Q: The target is a hydrogenase maturation protease from Geobacteraceae.

Target sequence: MTAGTVIIGMGNPLLSDDGVGIAVAHAVAERLQRTMKLTVTELHTGGIRLMEAMAGFKRAVVVDAMLSGAAPGTLLQFDPADFVTTKNTFSSHDTDFATAYDLGRMAGVSLPEQVSFWGIEAREFDLFGEQFTDEVAAAVPGAVDRIIAQLVAWEGEA

Starting binder sequence: DKKKHYRKILQVLLAIDDINNVSDEKIDELAKFVLKILKKGEPGVYEFKNFRFILNKDGFLTRVEYKNDKKSLIFDIE

Predicted complex (target, then binder):
């Protein structure tokens, strides 16, 4: 039997909005732990370590802060096909992961069948602070709801 | 087989990352370089920063060498 679903919150909770992915991941896990098999993990680094963190799970959701020029609090979603084949430049973590995913696949690592990446546009990421900016804080409930909807949809497809 | 070879390469990259433990960006740049030369598949010696990568006649990575002023490491693969 597969190991279920992992939700991976990325970032640094001490750097203002750079902690938003971690906060969202925990909020999702808190709301869903009694209704589905869900593991929550925190990472500060992407690439090969991110690929390893999802190894052995059937499904993975990754939540991270972004700096792409969109309005702070904007939520974006990608799936594995878009992520692997796209050369988009709104996150250096995306290009590192594409390489790591390829390497893992070639190495026979048991990677999830369904992977979804979620980016939340940050306003401040280099300032020490545990609080989010107003725009990013306001976006958290909606991001949590949309990620939960994705996870529920995946369970319904079984 | 090729999966076993790539698995050993992944293990070597992770071992290098554990030793340096400075930045994922550094190890992920190394991974990008390694994947690039393996996809090309031409035998030879390839250099990236303080690393040397030795591909044999079959295009397999057989050795990774690292050397700076203080440290020298060799990883033999198969």
């Amino acid at each position: 039997m597969t190991a279920g679903t992992v939700i991976i919150g990325m970032g640094n909770p001490l750097l203002s909005d750079d902690g938003v992915g971690i906060a969202v991941a925990h909020a999702v896990a808190e709301r869903l732990q009694r209704t589905m098999k869900l593991t929550v993990t925190e990472l500060h680094t992407g690439g090969i370590r991110l690929m390893e963190a999802m190894a052995g799970f059937k499904r993975a959701v990754v939540v991270d802060a972004m700096l792409s020029g969109a309005a702070p609090g904007t939520l974006l979603q990608f799936d594995p096909a878009d992520f692997v084949t796209t050369k988009n430049t709104f996150s250096s973590h995306d290009t590192d992961f594409a390489t790591a995913y390829d390497l893992g696949r070639m190495a026979g690592v048991s990677l999830p069948e369904q992977v979804s990446f979620w980016g939340i546009e940050a306003r401040e990421f280099d300032l020490f602070g545990e609080q989010f900016t107003d725009e990013v804080a306001a976006a958290v409930p909606g991001a949590v709801d949309r990620i939960i909807a994705q996870l529920v949809a995946w369970e319904g497809e079984a | 087989d090729k999966k076993k070879h790539y698995r050993k390469i992944l293990q070597v990259l992770l071992a290098i990352d554990d030793i340096n433990n400075v930045s994922d960006e550094k190890i992920d740049e190394l991974a990008k370089f390694v994947l690039k030369i393996l996809k090309k598949g031409e035998p030879g010696v390839y250099e990236f920063k303080n690393f040397r990568f030795i591909l044999n006649k079959d295009g397999f990575l057989t050795r990774v060498e690292y050397k700076n002023d203080k440290k020298s490491l060799i990883f033999d693969i198969e």

A: All structures and binding effects here are computed, not measured.

Q: The binder's Lys32 lies against the target's Asp96 and Thr99, forming a salt bridge with Asp96. After Lys32 to His, is the binder predicted to attach better?

A: No, less well, and the mutant has no reliable modelled position. Histidine is shorter and mostly neutral, so losing the bridge may matter in this design. The starting sequence remains the parent.

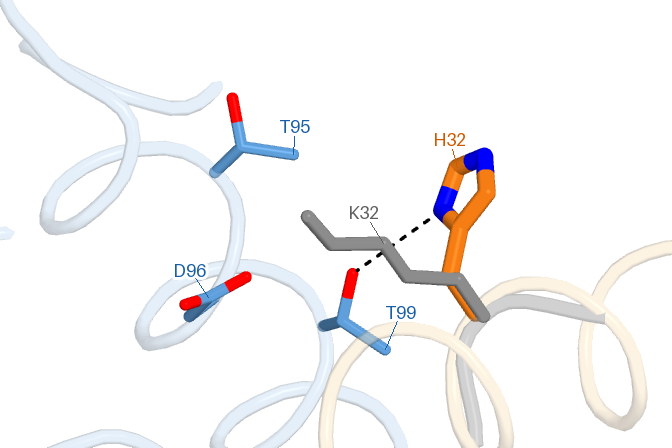
Lys32 to His beside the target's Asp96 and Thr99, with the old side chain gray, the new one orange and target residues blue. These views use one predicted model apiece and draw its polar contacts as dashes; the text goes by what most predictions agree on, which may be fewer bonds.

Q: The binder's Asp17 forms a salt bridge with the target's Arg49. Does Asp17 to Gln improve predicted binding?

A: No, it comes out far worse, with no dependable placement. Neutral glutamine cannot form a salt bridge, which may explain the loss. The parent stays.

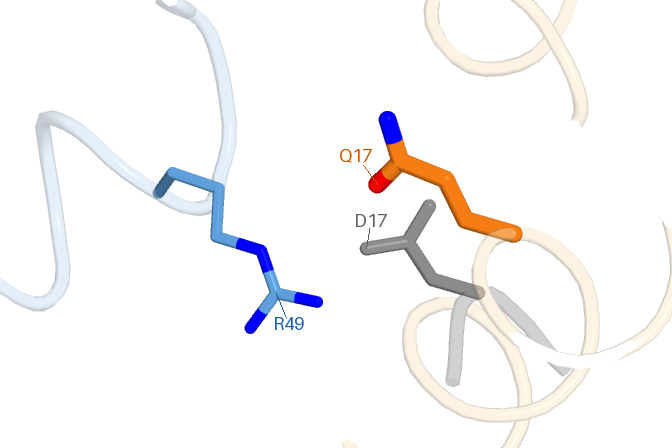
Asp17 to Gln beside the target's Arg49.

Q: Leu35, in the binder's second helix, rests on the target's Met106. True or false: Leu35 to Met weakens predicted binding.

A: False, it strengthens it, and this mutant becomes the parent. Met35 lies against the target's Asp102 and Leu103 instead, perhaps because its flexible, unbranched chain fits that surface better. Elsewhere, the binder's Leu13 meets the target's Ile48, while its Arg7 loses a hydrogen bond to the target's Ala107 backbone.

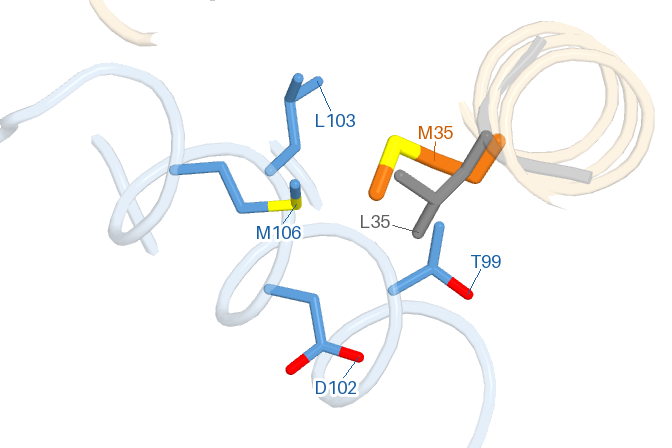
Leu35 to Met near the target's Asp102, Leu103 and Met106.

Q: Assume Lys3 to Val, Arg7 to Gln and Ala31 to Glu together. Lys3 sits against the target's Ala107 and Gly108, Arg7 grazes Ala107, and Ala31 grazes Ile48 and Thr99. Is binding predicted to drop?

A: Yes, sharply, and the binder cannot be placed with confidence. Glu31 may crowd a tight spot and bring negative charge near the target's Asp96, but no swap is isolated. None is kept.

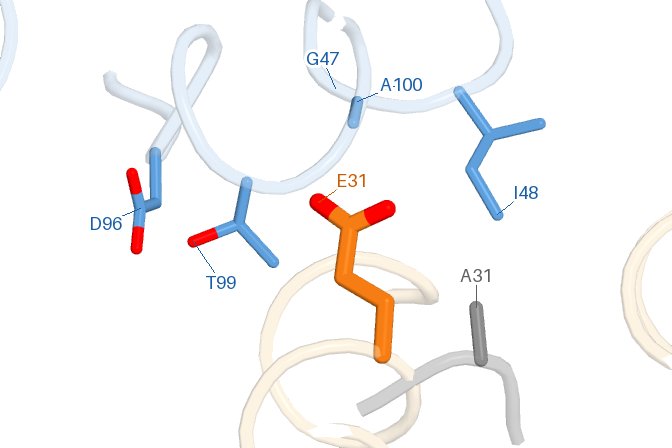
Ala31 to Glu near the target's Ile48, Asp96 and Thr99.

Q: The binder's Arg7 skims the target's Ala107, and Leu10 nestles against Met51 and Leu103. Its Asp28 touches Gly47 and Asp96 and hydrogen-bonds to the Ile48 backbone. Would Arg7 to Gln, Leu10 to Phe and Asp28 to Glu be a gain or a loss?

A: A large predicted loss, leaving the binding position uncertain. Phe10 and Glu28 both enlarge closely fitted side chains, so crowding is plausible, though the blame cannot be divided. The parent stands.

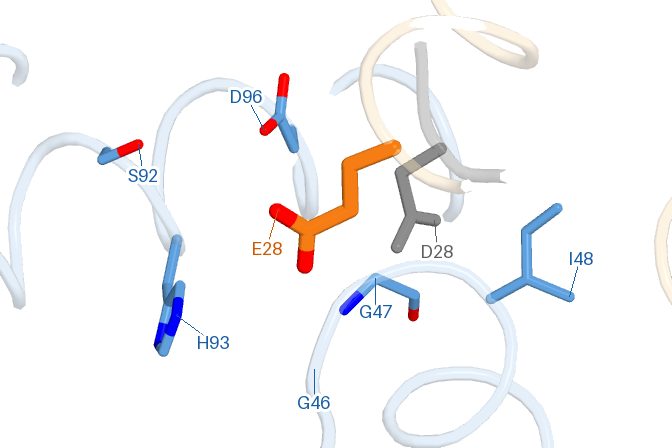
Asp28 to Glu near the target's Gly47, Ile48 and Asp96.

Q: The parent's Asp17 still touches and pairs with the target's Arg49. After Asp17 to Arg, does the binder attach better?

A: Yes, it is predicted to, and Arg17 is carried forward. It lies along Arg49 despite their like charges and forms a salt bridge with the target's Glu52, while the binder's Asp24 takes over pairing with Arg49. Having two bridges probably outweighs the repulsion. The binder's Leu10 also gains the target's Ala107, although its Leu13 and Leu14 lose their hold on Ile48, and Leu14 on Glu52.

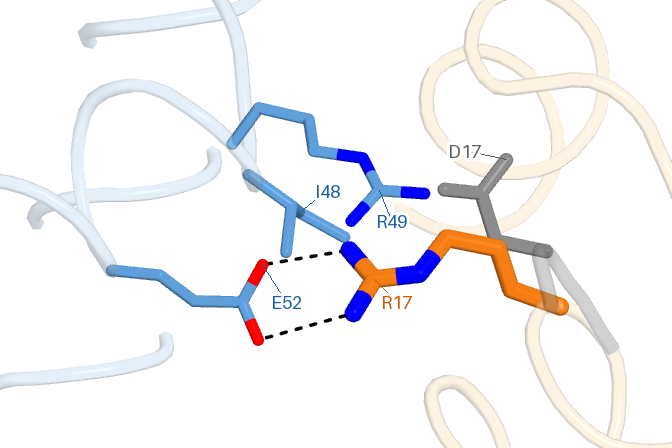
Asp17 to Arg beside the target's Arg49 and Glu52.

Q: The binder's Lys3 touches the target's Ala107 and Gly108, Asp28 bonds to the Ile48 backbone near the like-charged Asp96, and Asp69 is in a loop with no lasting target contact. Do Lys3 to Gln, Asp28 to Asn and Asp69 to Pro improve binding?

A: Yes, predicted binding goes up, and all three enter the parent. Gln3 keeps the same neighbours and Pro69 makes no steady contact. Asn28 sheds the charge and adds a hydrogen bond to the target's Gly46 backbone. That looks favorable, but this mutant cannot show which swap matters.

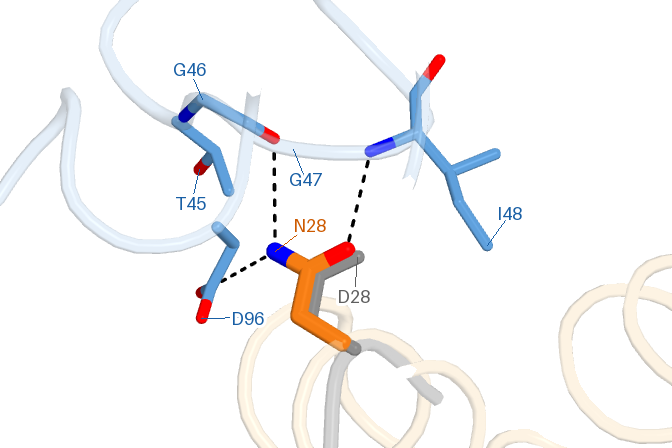
Asp28 to Asn near the target's Gly46, Ile48 and Asp96.

Q: The binder's Asn28 now bonds to the target's Gly46 and Ile48 backbones. True or false: reversing that swap alone, Asn28 to Asp, weakens binding.

A: False; predicted binding barely shifts. Asp28 keeps the Ile48 bond, loses the Gly46 bond and again sits near Asp96. So the amide alone does not seem to explain the previous gain. The parent keeps Asn28.

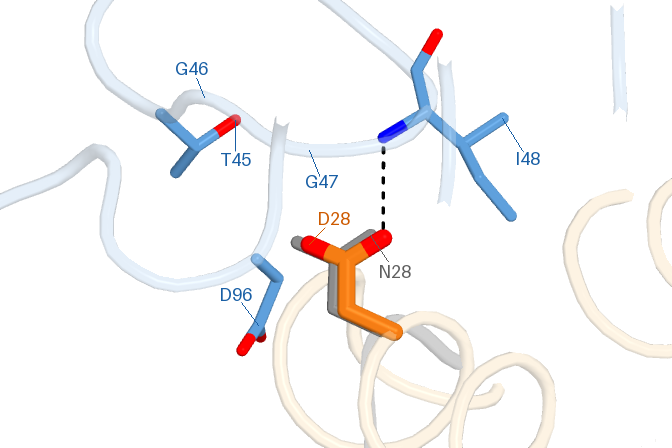
Asn28 to Asp near the target's Gly46, Ile48 and Asp96.

Q: Assume Lys49 to Gln, in a binder loop with no lasting target contact. Is binding predicted to drop?

A: No, it is predicted to stay level. Gln49 makes no steady contact either, so the charge probably matters little there. The swap is not kept.

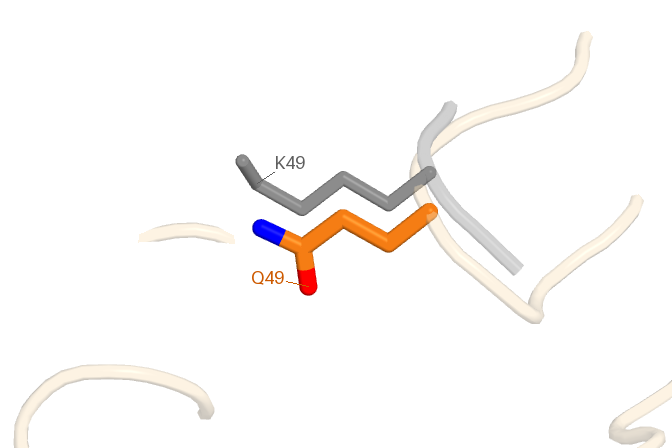
Lys49 to Gln, with no target residue close enough to show.

Q: The binder's Gln3 rests on the target's Ala107 and Gly108, Leu10 on Met51, Leu103 and Ala107, and Glu25 just brushes Thr45. Would Gln3 to Tyr, Leu10 to Glu and Glu25 to Arg be a gain or a loss?

A: A large predicted loss, with no trustworthy arrangement of the complex. Burying charged Glu10 in a hydrophobic patch is a likely cost, though the other swaps may contribute. The parent is unchanged.

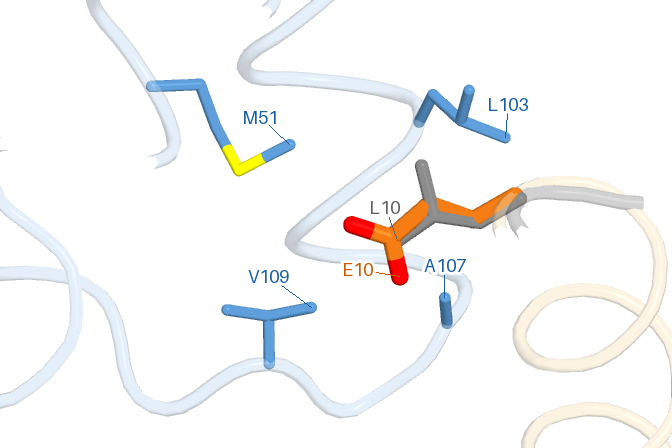
Leu10 to Glu near the target's Met51, Leu103 and Ala107.

Q: Asn50, in a binder loop, has no regular contact with the target. After Asn50 to Asp, does the binder attach better?

A: No, the prediction is about as before. Asp50 also stays clear, presumably too distant for its charge to count. Asn50 stays.

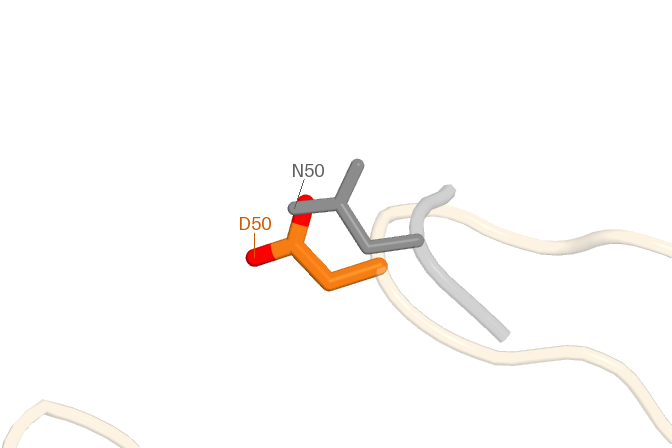
Asn50 to Asp, with no target residue close enough to show.

Q: The binder's Asn28 touches the target's Gly47 and Asp96 while bonding to the Gly46 and Ile48 backbones. Does Asn28 to Gln improve binding?

A: No, predicted binding is far worse, so Asn28 remains. Gln28 bonds to the Ile48 and Asp96 backbones but loses Gly46 and Gly47, and the binder's Asp24 gains a hydrogen bond to the target's Thr45. Since aspartate also lacks the Gly46 bond and is tolerated, the extra length is the likelier problem.

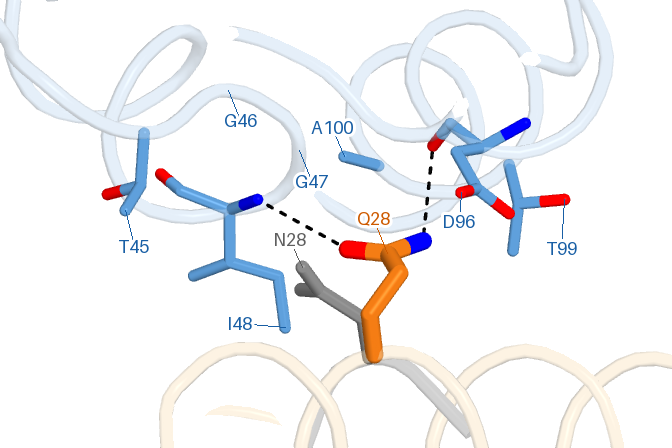
Asn28 to Gln near the target's Gly46, Gly47, Ile48 and Asp96.

Q: The binder's Arg17 engages the target's Arg49 and Glu52, Asn21 is in a loop without steady contact, and Met35 covers Thr99, Asp102 and Leu103. True or false: Arg17 to Tyr, Asn21 to Gly and Met35 to Leu together weaken binding.

A: True, it is predicted to be much weaker, and no position is reliable. Tyrosine cannot form the Glu52 salt bridge, glycine may loosen the loop, and leucine undoes an earlier gain. Any of these could contribute, and none is kept.

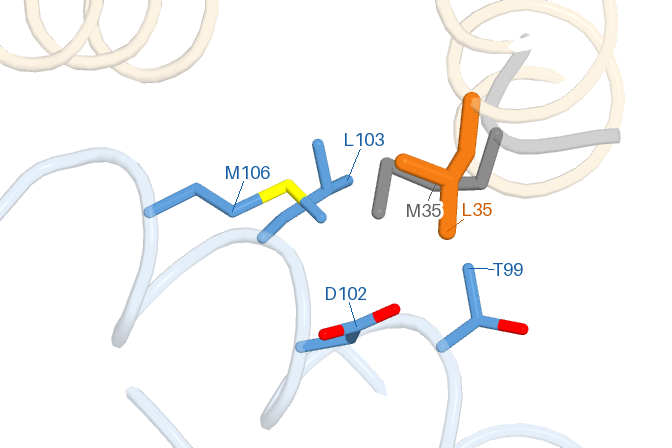
Met35 to Leu near the target's Thr99, Asp102 and Leu103.

Q: Assume Lys2 to Tyr, Leu13 to Phe and Arg17 to Lys. Lys2 grazes the target's Met106, Leu13 grazes Ile48 and Leu103, and Arg17 lies along Arg49 while pairing with Glu52. Is binding predicted to drop?

A: Yes, steeply, so the parent stays. Tyr2 still only grazes Met106, Phe13 presses against Ile48 and Leu103, and the binder's Asp24 bonds to the target's Thr45. Lys17 keeps the Glu52 bridge and stays near Arg49's charge, but no longer rests against it. That lost contact or the bulk of Phe13 may matter, but the contacts do not clearly explain so large a drop.

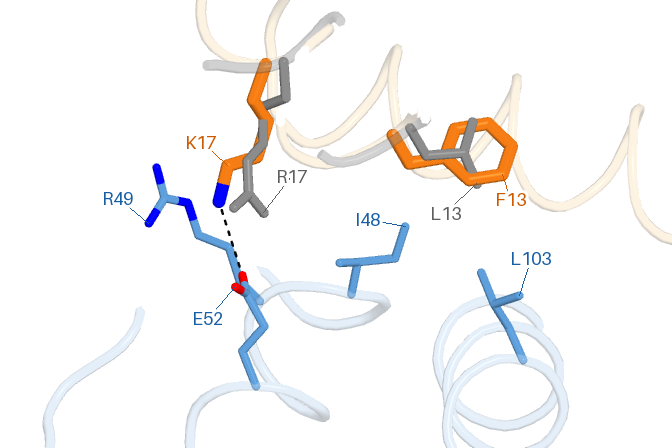
Arg17 to Lys and Leu13 to Phe near the target's Ile48, Arg49, Glu52 and Leu103.

Q: The binder's Ala31 lightly touches the target's Ile48 and Thr99. Would Ala31 to Ser be a gain or a loss?

A: Neither, by prediction. Ser31 brushes those residues and Leu103, and is apparently small enough to fit without adding much. Ala31 stays.

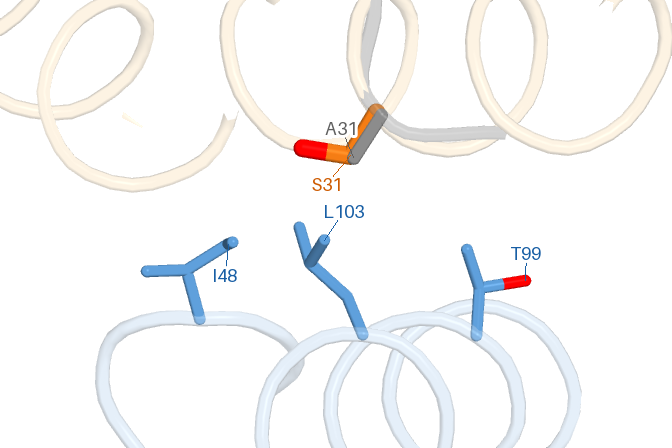
Ala31 to Ser near the target's Ile48, Thr99 and Leu103.

Q: The binder's Arg7 only skims the target's Ala107. After Arg7 to Ser, does the binder attach better?

A: No, it is predicted to attach about as before. Ser7 skims Ala107 too, suggesting that the long, charged side chain contributes little in this parent. The swap is not kept.

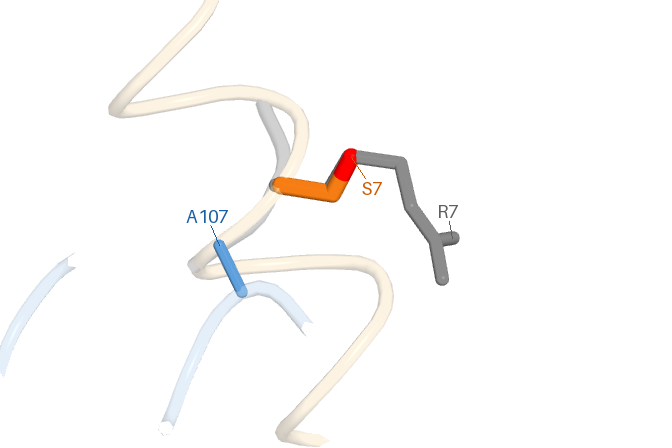
Arg7 to Ser beside the target's Ala107.

Q: In the current parent, Lys32 pairs with the target's Asp96 and touches Thr99. Does Lys32 to His improve binding here?

A: No, predicted binding stays about the same, and Lys32 remains. His32 lies against the target's Thr95 and Thr99 and hydrogen-bonds to Asp96 and Thr99, which may make up for the bridge. The same swap hurt the starting design, so its effect seems to depend on the surrounding interface.

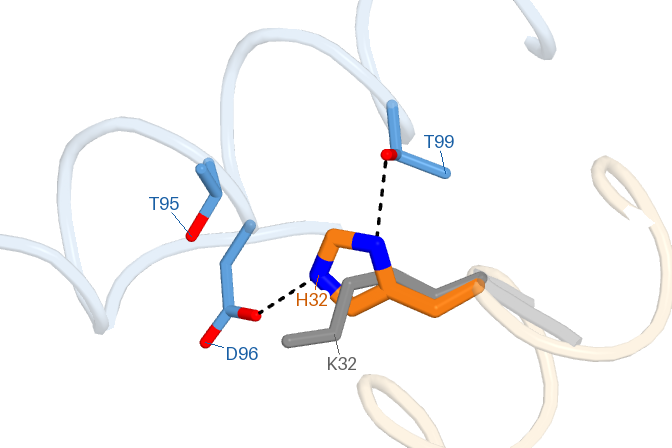
Lys32 to His near the target's Thr95, Asp96 and Thr99.

Q: Which design is best overall?

A: The current parent, carrying Lys3 to Gln, Asp17 to Arg, Asp28 to Asn, Leu35 to Met and Asp69 to Pro. It is predicted to bind far better than the start, with a confidently modelled interface.

Its sequence: DKQKHYRKILQVLLAIRDINNVSDEKINELAKFVMKILKKGEPGVYEFKNFRFILNKDGFLTRVEYKNPKKSLIFDIE

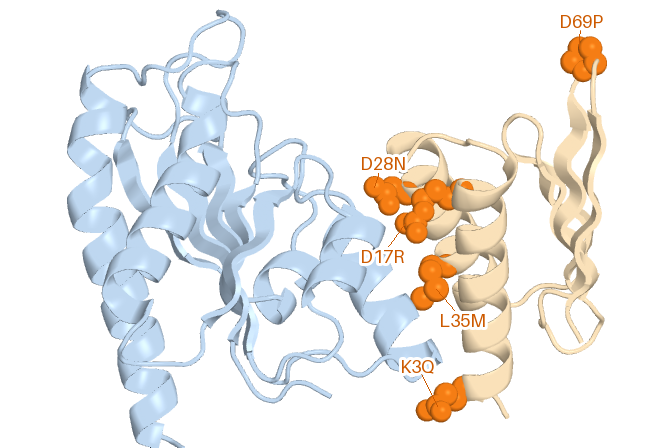
The whole final complex, with the target pale blue, the binder pale orange and side chains that differ from the start as orange spheres.

Q: What does this target want from a binder?

A: The predictions favor two helices combining hydrophobic contact with paired charges. The binder's Gln3, Tyr6 and Leu10 cover the target's surface around Met51, Leu103 and Met106 to Gly108, and methionine does better than leucine at position 35, against Asp102 and Leu103. Arg17 pairs with the target's Glu52, Asp24 with Arg49, and Lys32 with Asp96, though histidine can serve at 32 in the improved design. Position 28 needs a short polar side chain, asparagine or aspartate, to bond with the Ile48 backbone.

The predictions argue against lengthening residue 28, and against glutamine in place of Asp17. Bulk at 10 or 13 and negative charge at 10 or 31 are suspect, but appear only in combined swaps. The single swaps at binder positions 7, 49 and 50 make little predicted difference.